User: The target is a bacterial RelE/ParE family toxin from a type II toxin-antitoxin system.

Target sequence (residues unprefixed): MATVEITQKALADLERLFDFIAAENPRKAREQILSVRKAFELLADHPLLGRPAEKGRRELILSRGRYGYIAKYRWLPAEDIVLILAVRHQLEAGYAGE

Starting antibody Fv (heavy chain H:, light chain L:, each numbered sequentially): VH: QVQLVQSGAEVKKPGASVKVSCKASGYNIEYHAVNWMRQAPGQGLEWMGWINMWLSFKKYADKFQGRVTFTLDTSISTAYMELSRLRSDDTAVYYCARNDSDVLAFAYWGQGTLVTVSS VL: DVVMTQSPLSLPVTLGQPASISCRSSQSLEDDDYDNDVHWYLQKPGQSPQLLIYKTSKRASGVPDRFSGSGSGTDFTLKISRVEAEDVGVYYCMQMGYEPDTFGQGTKLEIK

In silico complex, binder last:
Amino acid sequence: MATVEITQKALADLERLFDFIAAENPRKAREQILSVRKAFELLADHPLLGRPAEKGRRELILSRGRYGYIAKYRWLPAEDIVLILAVRHQLEAGYAGE
Amino acid sequence: QVQLVQSGAEVKKPGASVKVSCKASGYNIEYHAVNWMRQAPGQGLEWMGWINMWLSFKKYADKFQGRVTFTLDTSISTAYMELSRLRSDDTAVYYCARNDSDVLAFAYWGQGTLVTVSS
Amino acid sequence: DVVMTQSPLSLPVTLGQPASISCRSSQSLEDDDYDNDVHWYLQKPGQSPQLLIYKTSKRASGVPDRFSGSGSGTDFTLKISRVEAEDVGVYYCMQMGYEPDTFGQGTKLEIK
């Protein structure tokens, strides 16, 4: 089971996206907390769960729908660390609008 | 408006512990990391680590690992930094700070808490 | 750890003249996936640090346009086009892309 770590950029991404949701729907924002925490637990057990991306990165959908997040991460097998690098809103990638 | 107000100065003996508080207003402290820095007299700034409660993440700089603990009490909107087994070279002003969500830098700082460790 | 080295450490300046502070990192801060920018803080006498420049070149709210930042890779610069009396204090560069977060040693700006 890998250790999940987060960069300060990814942490700030999550905090910004949480504030956006909480301004409109505080209950939904708390539900997103639980989804993000569950997704990180899954990555600890399954570091390769996310789809491959460029330069050895992977991406995982942390939550779905209009308030969905996508995490970019890297698995560092020698250290047994999953490193969360960035988080973006799913709509920035056009997922919800397709 | 985001504001961080810290507890008052402390005088401690070597071997003791100190617990510095940082009361937040203008936002919910549970959802934003609190960072801790210190500054020895006449010296520069040193990062000690951070805590984010809602994600259950903490980071302690290696230098302080095993001696420092970060906690939050969300019911009173207050973060704590506790440093144990104090030495004279732990004499410093201790700061709490947080990022602005769009800036990715420490935009909000507490006023600082002087901790003096003397024999 | 990434070491941030500032130059000069002491900077006496005549009012109205320009000032320039250099900050060099021990490893490159160029990376598309990380926050590898440099941030600048001013600590006025008796005060907490205050954010001055973030993401290498962006001024924080309320910071006058006589302050500017630039750089990339390992070399970063803070410039003040015309130094004023209220600019006295210690300037710190900082990186927070690679943990631990690290600050430069500080540059003390004084009016001579």
């Amino acid at each position: 089971m890998a250790t999940v770590e987060i960069t300060q950029k990814a942490l700030a991404d999550l905090e910004r996206l949480f504030d956006f949701i909480a301004a409109e729907n505080p209950r939904k924002a708390r539900e997103q907390i639980l989804s993000v925490r569950k997704a990180f637990e899954l990555l600890a057990d399954h570091p390769l769960l996310g789809r491959p991306a460029e330069k050895g990165r992977r991406e995982l959908i942390l939550s779905r729908g209009r308030y969905g997040y996508i995490a970019k991460y890297r698995w560092l097998p020698a250290e047994d660390i999953v490193l969360i690098l960035a988080v973006r809103h799913q709509l920035e990638a056009g997922y919800a609008g397709e | 408006q985001v504001q961080l107000v810290q507890s008052g100065a402390e005088v401690k003996k070597p071997g003791a512990s100190v617990k510095v508080s940082c009361k937040a207003s203008g936002y919910n402290i549970e959802y934003h990391a609190v960072n801790w820095m210190r500054q020895a007299p006449g010296q520069g700034l040193e990062w000690m680590g951070w805590i984010n409660m809602w994600l259950s993440f903490k980071k302690y700089a290696d230098k302080f690992q095993g001696r420092v603990t970060f906690t939050l009490d969300t019911s009173i909107s207050t973060a704590y930094m506790e440093l144990s087994r104090l030495r004279s070279d732990d004499t410093a002003v201790y700061y709490c700070a947080r990022n602005d969500s769009d800036v990715l830098a420490f935009a909000y700082w507490g006023q600082g808490t002087l901790v003096t460790v003397s024999s | 750890d990434v070491v941030m080295t500032q130059s000069p450490l002491s900077l006496p300046v005549t009012l109205g003249q320009p000032a320039s502070i250099s900050c060099r990192s021990s490893q490159s801060l160029e990376d598309d996936d990380y926050d590898n920018d440099v941030h600048w803080y001013l600590q006025k006498p008796g005060q907490s640090p205050q954010l001055l420049i973030y993401k290498t070149s962006k001024r924080a709210s309320g910071v006058p346009d006589r302050f500017s930042g630039s750089g990339s890779g390992t070399d970063f610069t803070l410039k003040i086009s015309r130094v004023e009396a209220e600019d006295v204090g210690v300037y710190y560069c900082m990186q927070m892309g690679y943990e631990p977060d690290t600050f430069g040693q500080g540059t003390k700006l004084e009016i001579k």

Reply: All structures here are generated by a model, and the effects on binding are predicted from them rather than measured.

User: H:His32, in CDR-H1, lies against Glu15 and hydrogen-bonds to it and Asp19. Say what H:His32→Arg does to the interaction with the target.

Reply: Nothing notable; the interaction is predicted to hold, and the starting design remains the parent. Arginine still rests on Glu15 and forms a salt bridge with Asp19, apparently an even trade for the histidine's hydrogen bonds.

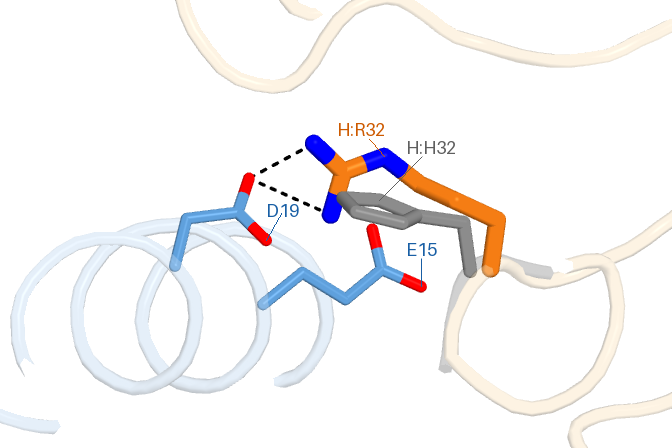
H:His32→Arg beside Glu15 and Asp19, with the old side chain gray, the new one orange and target residues blue. Throughout, dashed lines are the polar contacts of just the one model drawn; the description keeps to bonds found in a majority of the models.

User: Next door, H:Tyr31 touches Phe18 and Ile33 and hydrogen-bonds to Arg30. Suppose H:Tyr31→Trp were introduced. What would happen to binding?

Reply: Little change is predicted, so the parent stays. Tryptophan keeps Phe18 and reaches Ala22, giving up Ile33 and Arg30. Either aromatic ring seems to cover Phe18 adequately.

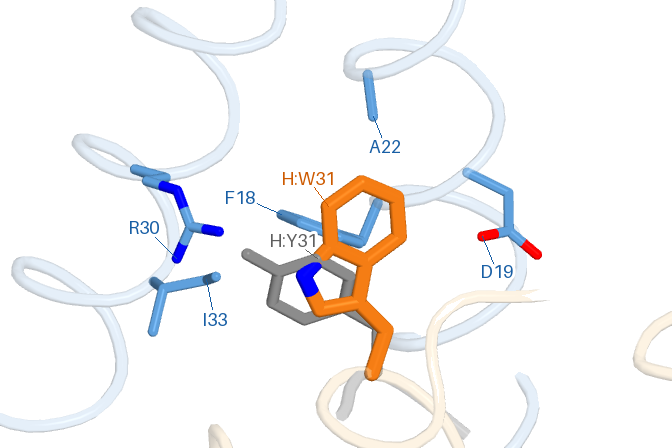
H:Tyr31→Trp with target Phe18, Ala22, Arg30 and Ile33.

User: H:His32 and CDR-H2's H:Asn52 both hydrogen-bond to Glu15. In CDR-L1, L:Tyr34 touches Thr7 and Leu85, while L:Asp31 has no stable partner. H:His32→Phe + H:Asn52→Tyr + L:Asp31→Leu + L:Tyr34→Trp: keep or toss?

Reply: Toss; predicted binding worsens greatly. H:Phe32 lies against Glu15 and Asp19, H:Tyr52 against Leu11, and L:Trp34 against Lys9 and Leu85, while L:Leu31 stays free. Stripping hydrogen bonds from the target's carboxylates is a plausible cost, though no single change can be blamed.

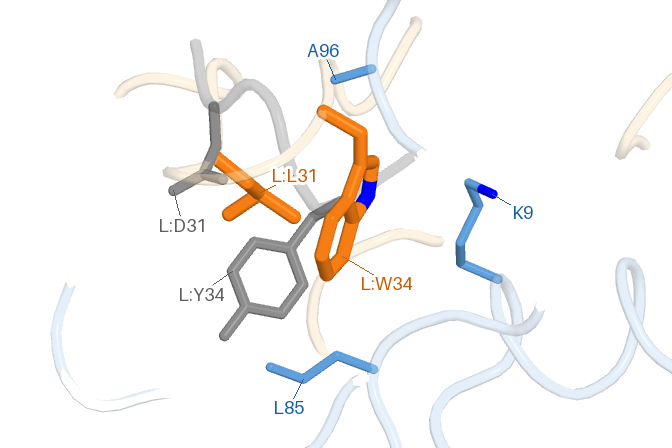
L:Tyr34→Trp + L:Asp31→Leu near target Lys9, Leu85 and Ala96, with the old binder laid onto the new pose.

User: H:Trp54 contacts Leu14 and Ile33, H:Lys59 pairs with Glu5, H:Leu104 grazes Ala12, and H:His32 holds its two acids. Is the interaction likely to be reinforced by H:His32→Asn + H:Trp54→Tyr + H:Lys59→Arg + H:Leu104→Val?

Reply: No, it is predicted to be severely undermined. The model cannot place this binder reliably, so there are no new contacts to explain why these fairly conservative changes fare so badly together.

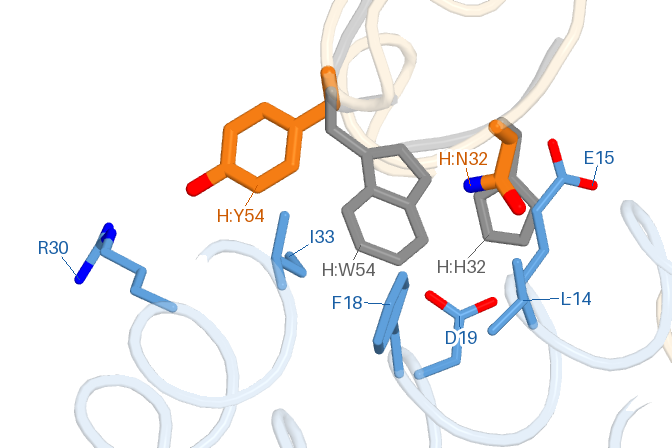
H:Trp54→Tyr + H:His32→Asn with target Leu14, Glu15, Asp19 and Ile33.

User: H:Asn99, in CDR-H3, makes no lasting contact. Will H:Asn99→Ile let the binder engage the target more strongly?

Reply: Yes, more strongly in the prediction, and this becomes the parent. Isoleucine settles against Gln8 and Ala12, a helical turn apart, probably supplying nonpolar surface where asparagine contributed little. Gln8 also gains a hydrogen bond from H:Asn35 while losing one from L:Glu99.

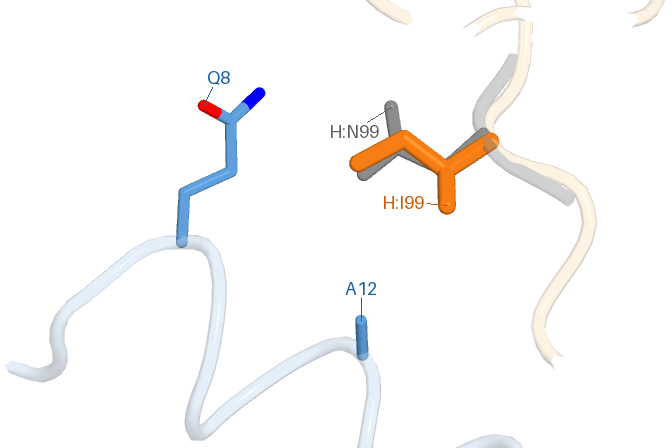
H:Asn99→Ile with target Gln8 and Ala12.

User: Now H:His32 contacts Glu15 and Asp19, H:Trp54 meets Ile33, and CDR-L3's L:Met96 meets Gln8. L:Tyr34 touches Lys9 and Ala86 and hydrogen-bonds to Asp13. Say what H:His32→Arg + H:Trp54→Leu + L:Tyr34→Gly + L:Met96→Ser does to the interaction.

Reply: It loosens the modelled interaction. H:Arg32 pairs with Asp19 and H:Leu54 covers Phe18 and Ile33, but both shortened light-chain residues let go of the target. Those losses probably outweigh anything gained on the heavy chain.

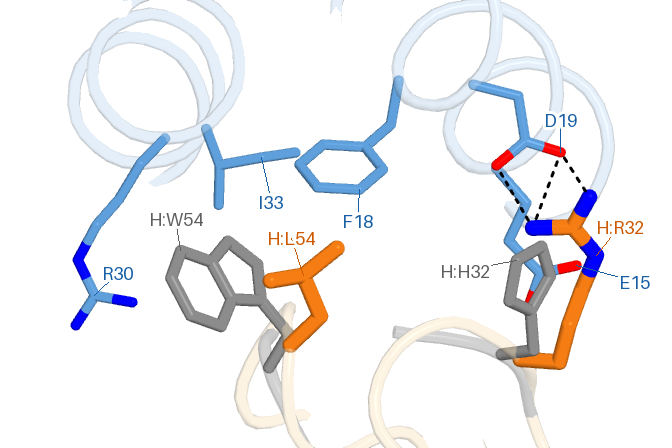
H:Trp54→Leu + H:His32→Arg with target Glu15, Phe18, Asp19 and Ile33.

User: H:Phe57 sits against Val4, Ile6 and Phe40, and L:Asp32 forms salt bridges with Lys55 and Arg57; H:His32 and L:Met96 are as before. Suppose H:His32→Tyr + H:Phe57→Leu + L:Asp32→Glu + L:Met96→Ala were introduced. What would happen?

Reply: Binding would be expected to weaken sharply. H:Tyr32 keeps a hydrogen bond to Asp19, but H:Leu57 only brushes Ile6 and L:Ala96 leaves Gln8. L:Glu32 pairs with Arg57 and Lys72 while approaching the similarly charged Glu54. Lost packing may contribute, but this round cannot separate the causes.

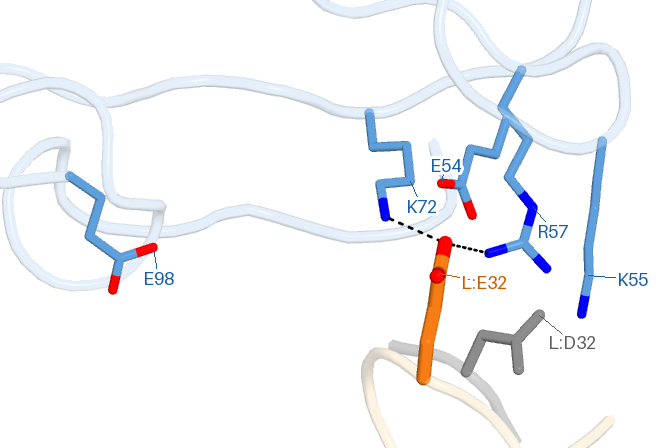
L:Asp32→Glu among target Glu54, Lys55, Arg57 and Lys72.

User: H:Tyr31 rests on Phe18, and H:Leu55 skims Leu11, Leu14, Val36 and Arg37. L:Asp35 has a backbone hydrogen bond to Lys9, which L:Asp37 just reaches. H:Tyr31→Met + H:Leu55→Met + L:Asp35→Glu + L:Asp37→Ser: keep or toss?

Reply: Either; predicted binding is about the same, so the parent stays. H:Met31 retains Phe18, and H:Met55 nestles into a largely hydrophobic patch including Leu11, Leu14, Val36 and Phe40. CDR-L1 meanwhile loses contacts with Lys9, so gains and losses may cancel.

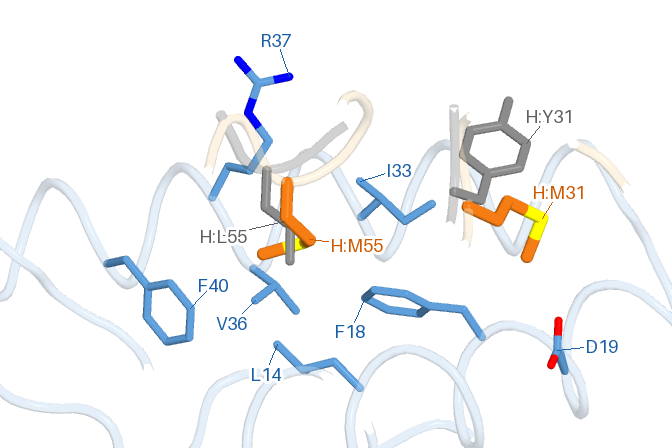
H:Leu55→Met + H:Tyr31→Met with target Leu14, Phe18, Asp19, Val36, Arg37 and Phe40.

User: H:Leu104, in CDR-H3, only grazes Ala12. Is the interaction likely to be reinforced by H:Leu104→Glu?

Reply: No, the prediction has it undermined. The glutamate lands near Asp13, and L:Tyr34 loses its hydrogen bond to that residue. Repulsion between the acids is the likely reason: even a lightly engaged position has charged neighbours to respect.

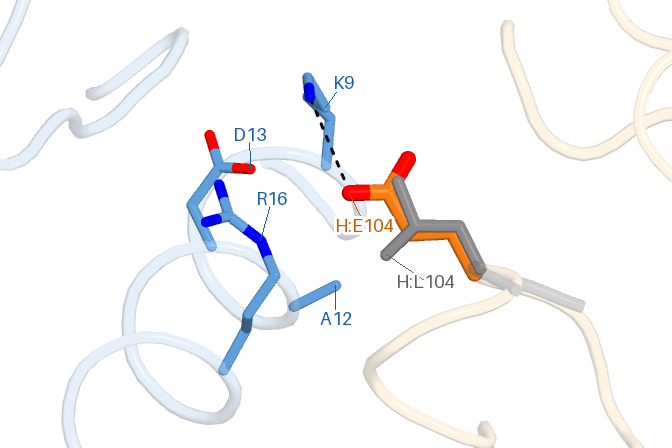
H:Leu104→Glu with target Lys9, Ala12, Asp13 and Arg16.

User: H:Tyr31 still leans on Phe18. Will H:Tyr31→Leu let the binder engage more strongly?

Reply: No, less strongly, as modelled. Leucine loses Phe18 and merely skims Glu15, Asp19 and Ile33. Tyrosine, tryptophan and methionine all reach that ring, suggesting that length and shape matter here beyond hydrophobicity.

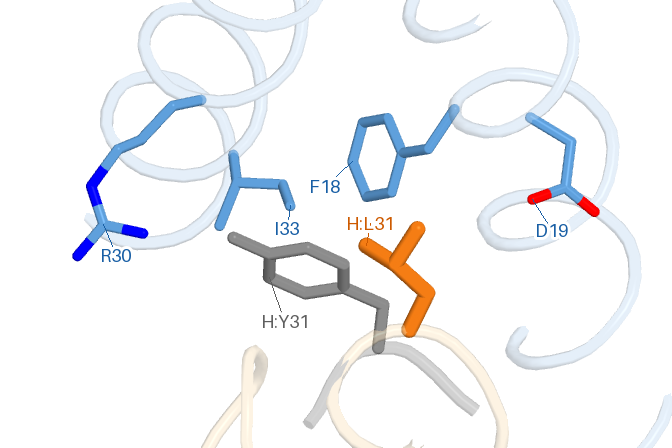
H:Tyr31→Leu with target Phe18, Asp19, Arg30 and Ile33.

User: H:Trp54 touches Ile33, H:Phe57 covers Val4, Ile6 and Phe40, H:Asp102 brushes Arg16, and L:Asp32 pairs with Lys55 and Arg57. Say what H:Trp54→Leu + H:Phe57→Leu + H:Asp102→Gln + L:Asp32→Glu does to the interaction.

Reply: It tightens the predicted interaction, and all four changes enter the parent. H:Leu54 contacts Phe18 and Ile33, and neighbouring H:Leu55 closes onto Leu14 and Ile33. H:Leu57 hardly reaches Ile6, H:Gln102 is free, and L:Glu32 keeps Lys55 but nears Glu54.

Smaller side chains may let CDR-H2 seat better against the helices. However, all but H:Asp102→Gln also appear in earlier losing combinations, and none is tested alone, so the credit stays with the set.

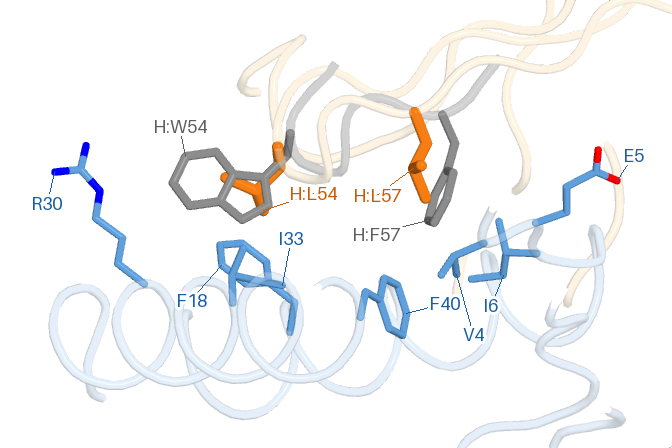
H:Trp54→Leu + H:Phe57→Leu with target Val4, Ile6, Phe18, Ile33 and Phe40.

User: L:Met96 now makes only glancing contact with Gln8. Suppose L:Met96→Ser were introduced alone. What would happen to binding?

Reply: It would probably weaken, according to the prediction. Serine just reaches Lys9, and L:Asp33 stops resting against Arg57. These small shifts explain little; methionine's bulk may help support the surrounding loops.

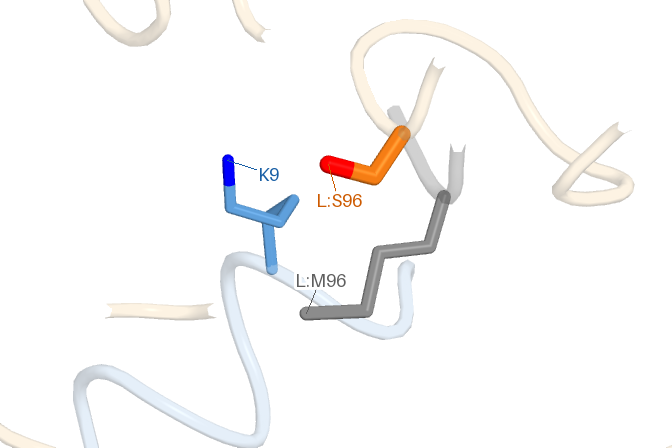
L:Met96→Ser beside target Lys9.

User: L:Tyr34 lies on Leu85 and H:Ser56 brushes Arg37, while H:Met53 and L:Asn36 have no stable partners. H:Met53→Gln + H:Ser56→Gly + L:Tyr34→Gly + L:Asn36→Ser: keep or toss?

Reply: Toss; computed binding worsens. None of the new residues holds the target, and both H:Tyr31 and H:Leu54 come off Phe18. Removing the tyrosine ring and adding flexible glycines could each disturb the fit.

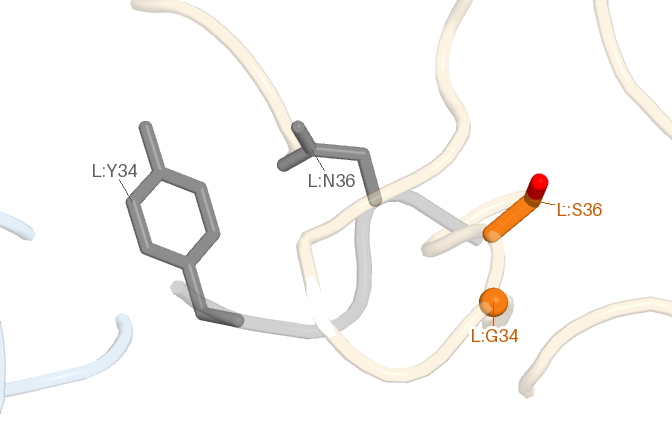
L:Tyr34→Gly + L:Asn36→Ser, with the old binder laid onto the new pose and no target residue near enough to draw.

User: In this parent, H:His32 hydrogen-bonds to both Glu15 and Asp19. Is the interaction likely to be reinforced by H:His32→Arg here?

Reply: No, it is predicted to be left as is, and the parent stands. Arginine again exchanges those bonds for a salt bridge with Asp19, while H:Tyr31 picks up Arg30. The acidic patch seems equally suited to either residue.

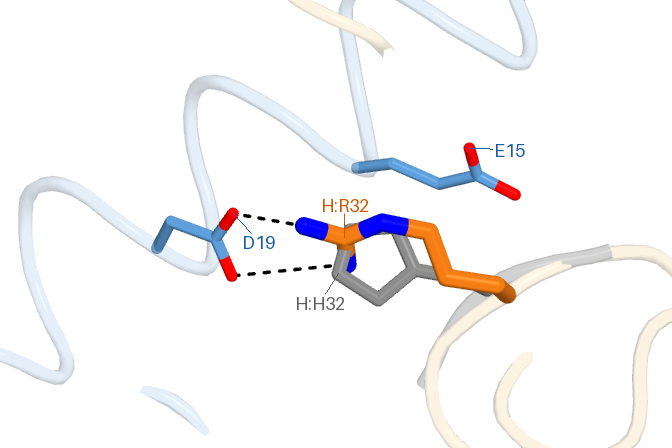
H:His32→Arg with target Glu15 and Asp19.

User: H:Tyr31 touches Phe18, H:Asn52 touches Leu11 and hydrogen-bonds to Glu15, L:Asp101 hydrogen-bonds to Gln8, and L:Val38 has no partner. Will H:Tyr31→Glu + H:Asn52→Ile + L:Val38→Leu + L:Asp101→Tyr let the binder engage more strongly?

Reply: No, far less strongly in the prediction. H:Ile52 and L:Tyr101 still touch Glu15 and Gln8, respectively, but without hydrogen bonds. H:Glu31 keeps Phe18 while bringing negative charge near Asp19, and L:Leu38 stays clear. Lost polar bonds and repulsion probably add up.

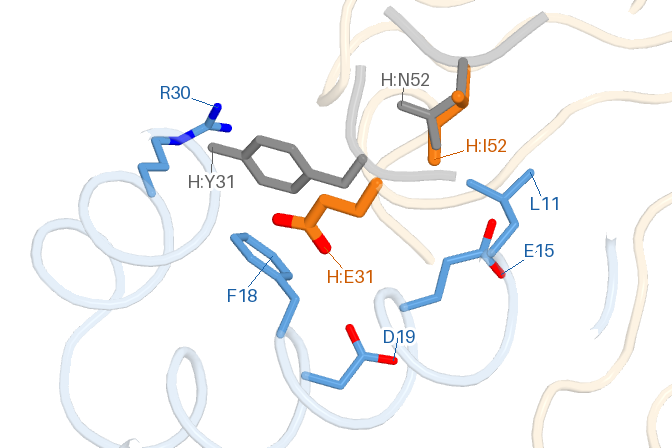
H:Tyr31→Glu + H:Asn52→Ile with target Leu11, Glu15, Phe18 and Asp19.

User: H:Ala33 has a backbone hydrogen bond to Glu15, H:Leu55 contacts Leu14 and Ile33, H:Ile99 now skims Gln8 and Ala12, and L:Asp35 is free. Say what H:Ala33→Val + H:Leu55→Gln + H:Ile99→Thr + L:Asp35→Glu does to the interaction.

Reply: It loosens the predicted interaction drastically. No dependable arrangement of the complex emerges, so any reason is tentative. Valine may crowd Glu15, and two hydrophobic side chains facing the target become polar.

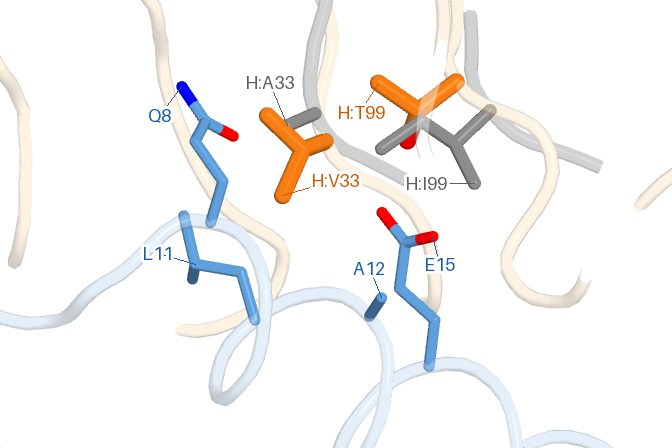
H:Ala33→Val + H:Ile99→Thr with target Gln8, Leu11, Ala12 and Glu15.

User: H:His32 bonds to Glu15 and Asp19, L:Tyr34 rests on Leu85, H:Ser56 brushes Arg37, and L:Met96 grazes Gln8. Suppose H:His32→Asn + H:Ser56→Trp + L:Tyr34→Asp + L:Met96→His were introduced. What would happen?

Reply: Binding would be expected to weaken greatly. H:Trp56 lies against Arg37 and L:His96 against Gln8, but H:Asn32 holds only Glu15 and L:Asp34 leaves Leu85. The added packing apparently cannot make up for those losses.

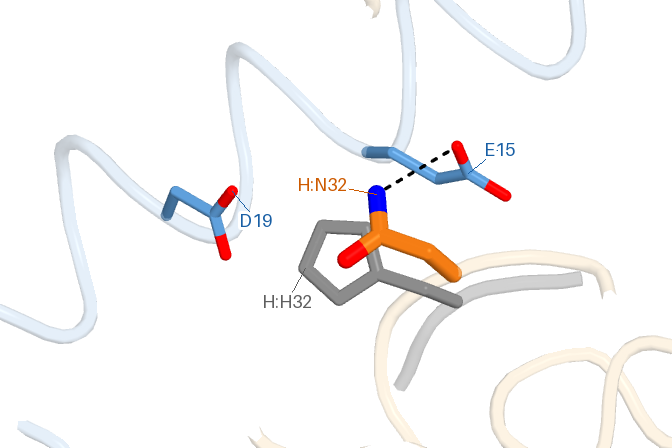
H:His32→Asn with target Glu15 and Asp19.

User: H:Ser101, in CDR-H3, touches Arg16, L:Glu99 just reaches Ile6, L:Asp37 is free, and H:His32 holds its two acids. H:His32→Arg + H:Ser101→Pro + L:Asp37→Ala + L:Glu99→Ala: keep or toss?

Reply: Keep; predicted binding improves, making this the parent. H:Arg32 pairs with Asp19, H:Pro101 sits on Ala12, and L:Asp35 meets Lys9, though neither alanine contacts the target. Arginine alone makes little difference, so the gain presumably needs the other changes. Proline may stiffen CDR-H3, and trimming little-used acids may lower the cost of shedding water.

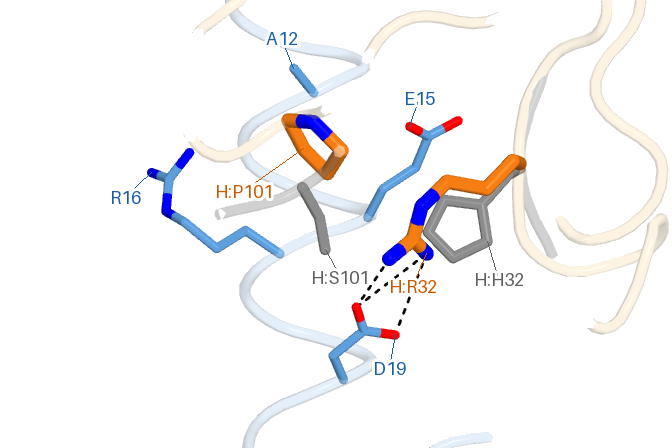
H:His32→Arg + H:Ser101→Pro with target Ala12, Glu15, Arg16 and Asp19.

User: Which design comes out best overall?

Reply: This latest parent, which has a confidently modelled interface and is predicted to bind far better than the start. It carries H:His32→Arg + H:Trp54→Leu + H:Phe57→Leu + H:Asn99→Ile + H:Ser101→Pro + H:Asp102→Gln + L:Asp32→Glu + L:Asp37→Ala + L:Glu99→Ala.

Its sequence: VH: QVQLVQSGAEVKKPGASVKVSCKASGYNIEYRAVNWMRQAPGQGLEWMGWINMLLSLKKYADKFQGRVTFTLDTSISTAYMELSRLRSDDTAVYYCARIDPQVLAFAYWGQGTLVTVSS VL: DVVMTQSPLSLPVTLGQPASISCRSSQSLEDEDYDNAVHWYLQKPGQSPQLLIYKTSKRASGVPDRFSGSGSGTDFTLKISRVEAEDVGVYYCMQMGYAPDTFGQGTKLEIK

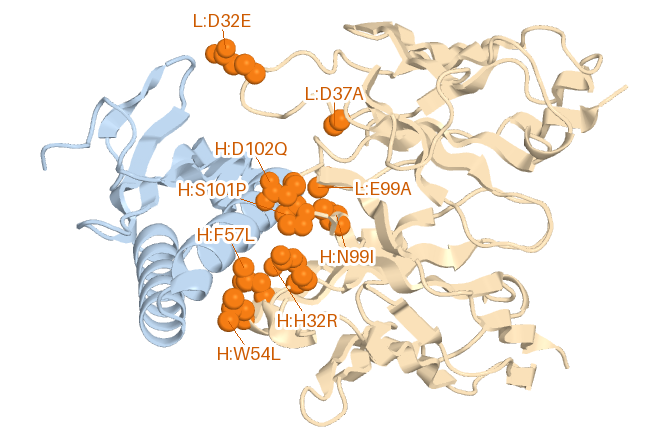
The final complex, with the target pale blue, the binder pale orange and side chains that differ from the start as orange spheres.

User: What does this target want from a binder?

Reply: The predictions favor well-fitted nonpolar side chains along its helices: H:Ile99 at Gln8, H:Pro101 at Ala12, H:Trp50 at Leu11, and H:Leu54 and H:Leu55 across Leu14, Phe18 and Ile33. Of these, only the isoleucine shows a gain on its own. Position H:31 does well with an aromatic ring that reaches Phe18.

They also favor polar partners around that core. Glu15 takes hydrogen bonds from H:Asn52 and the H:Ala33 backbone, Asp19 suits histidine or arginine at H:32, and Gln8 bonds with H:Asn35 and L:Asp101. On the strands, H:Lys59 pairs with Glu5, and CDR-L1 aspartates pair with Arg57 and Lys72.

They disfavor an acid at H:104 near Asp13, leucine at H:31 and shrinking L:Met96. Evidence from combined changes also argues against replacing L:Tyr34, placing an acid beside Asp19, or trading the hydrogen bonds to Glu15 and Gln8 for bulk.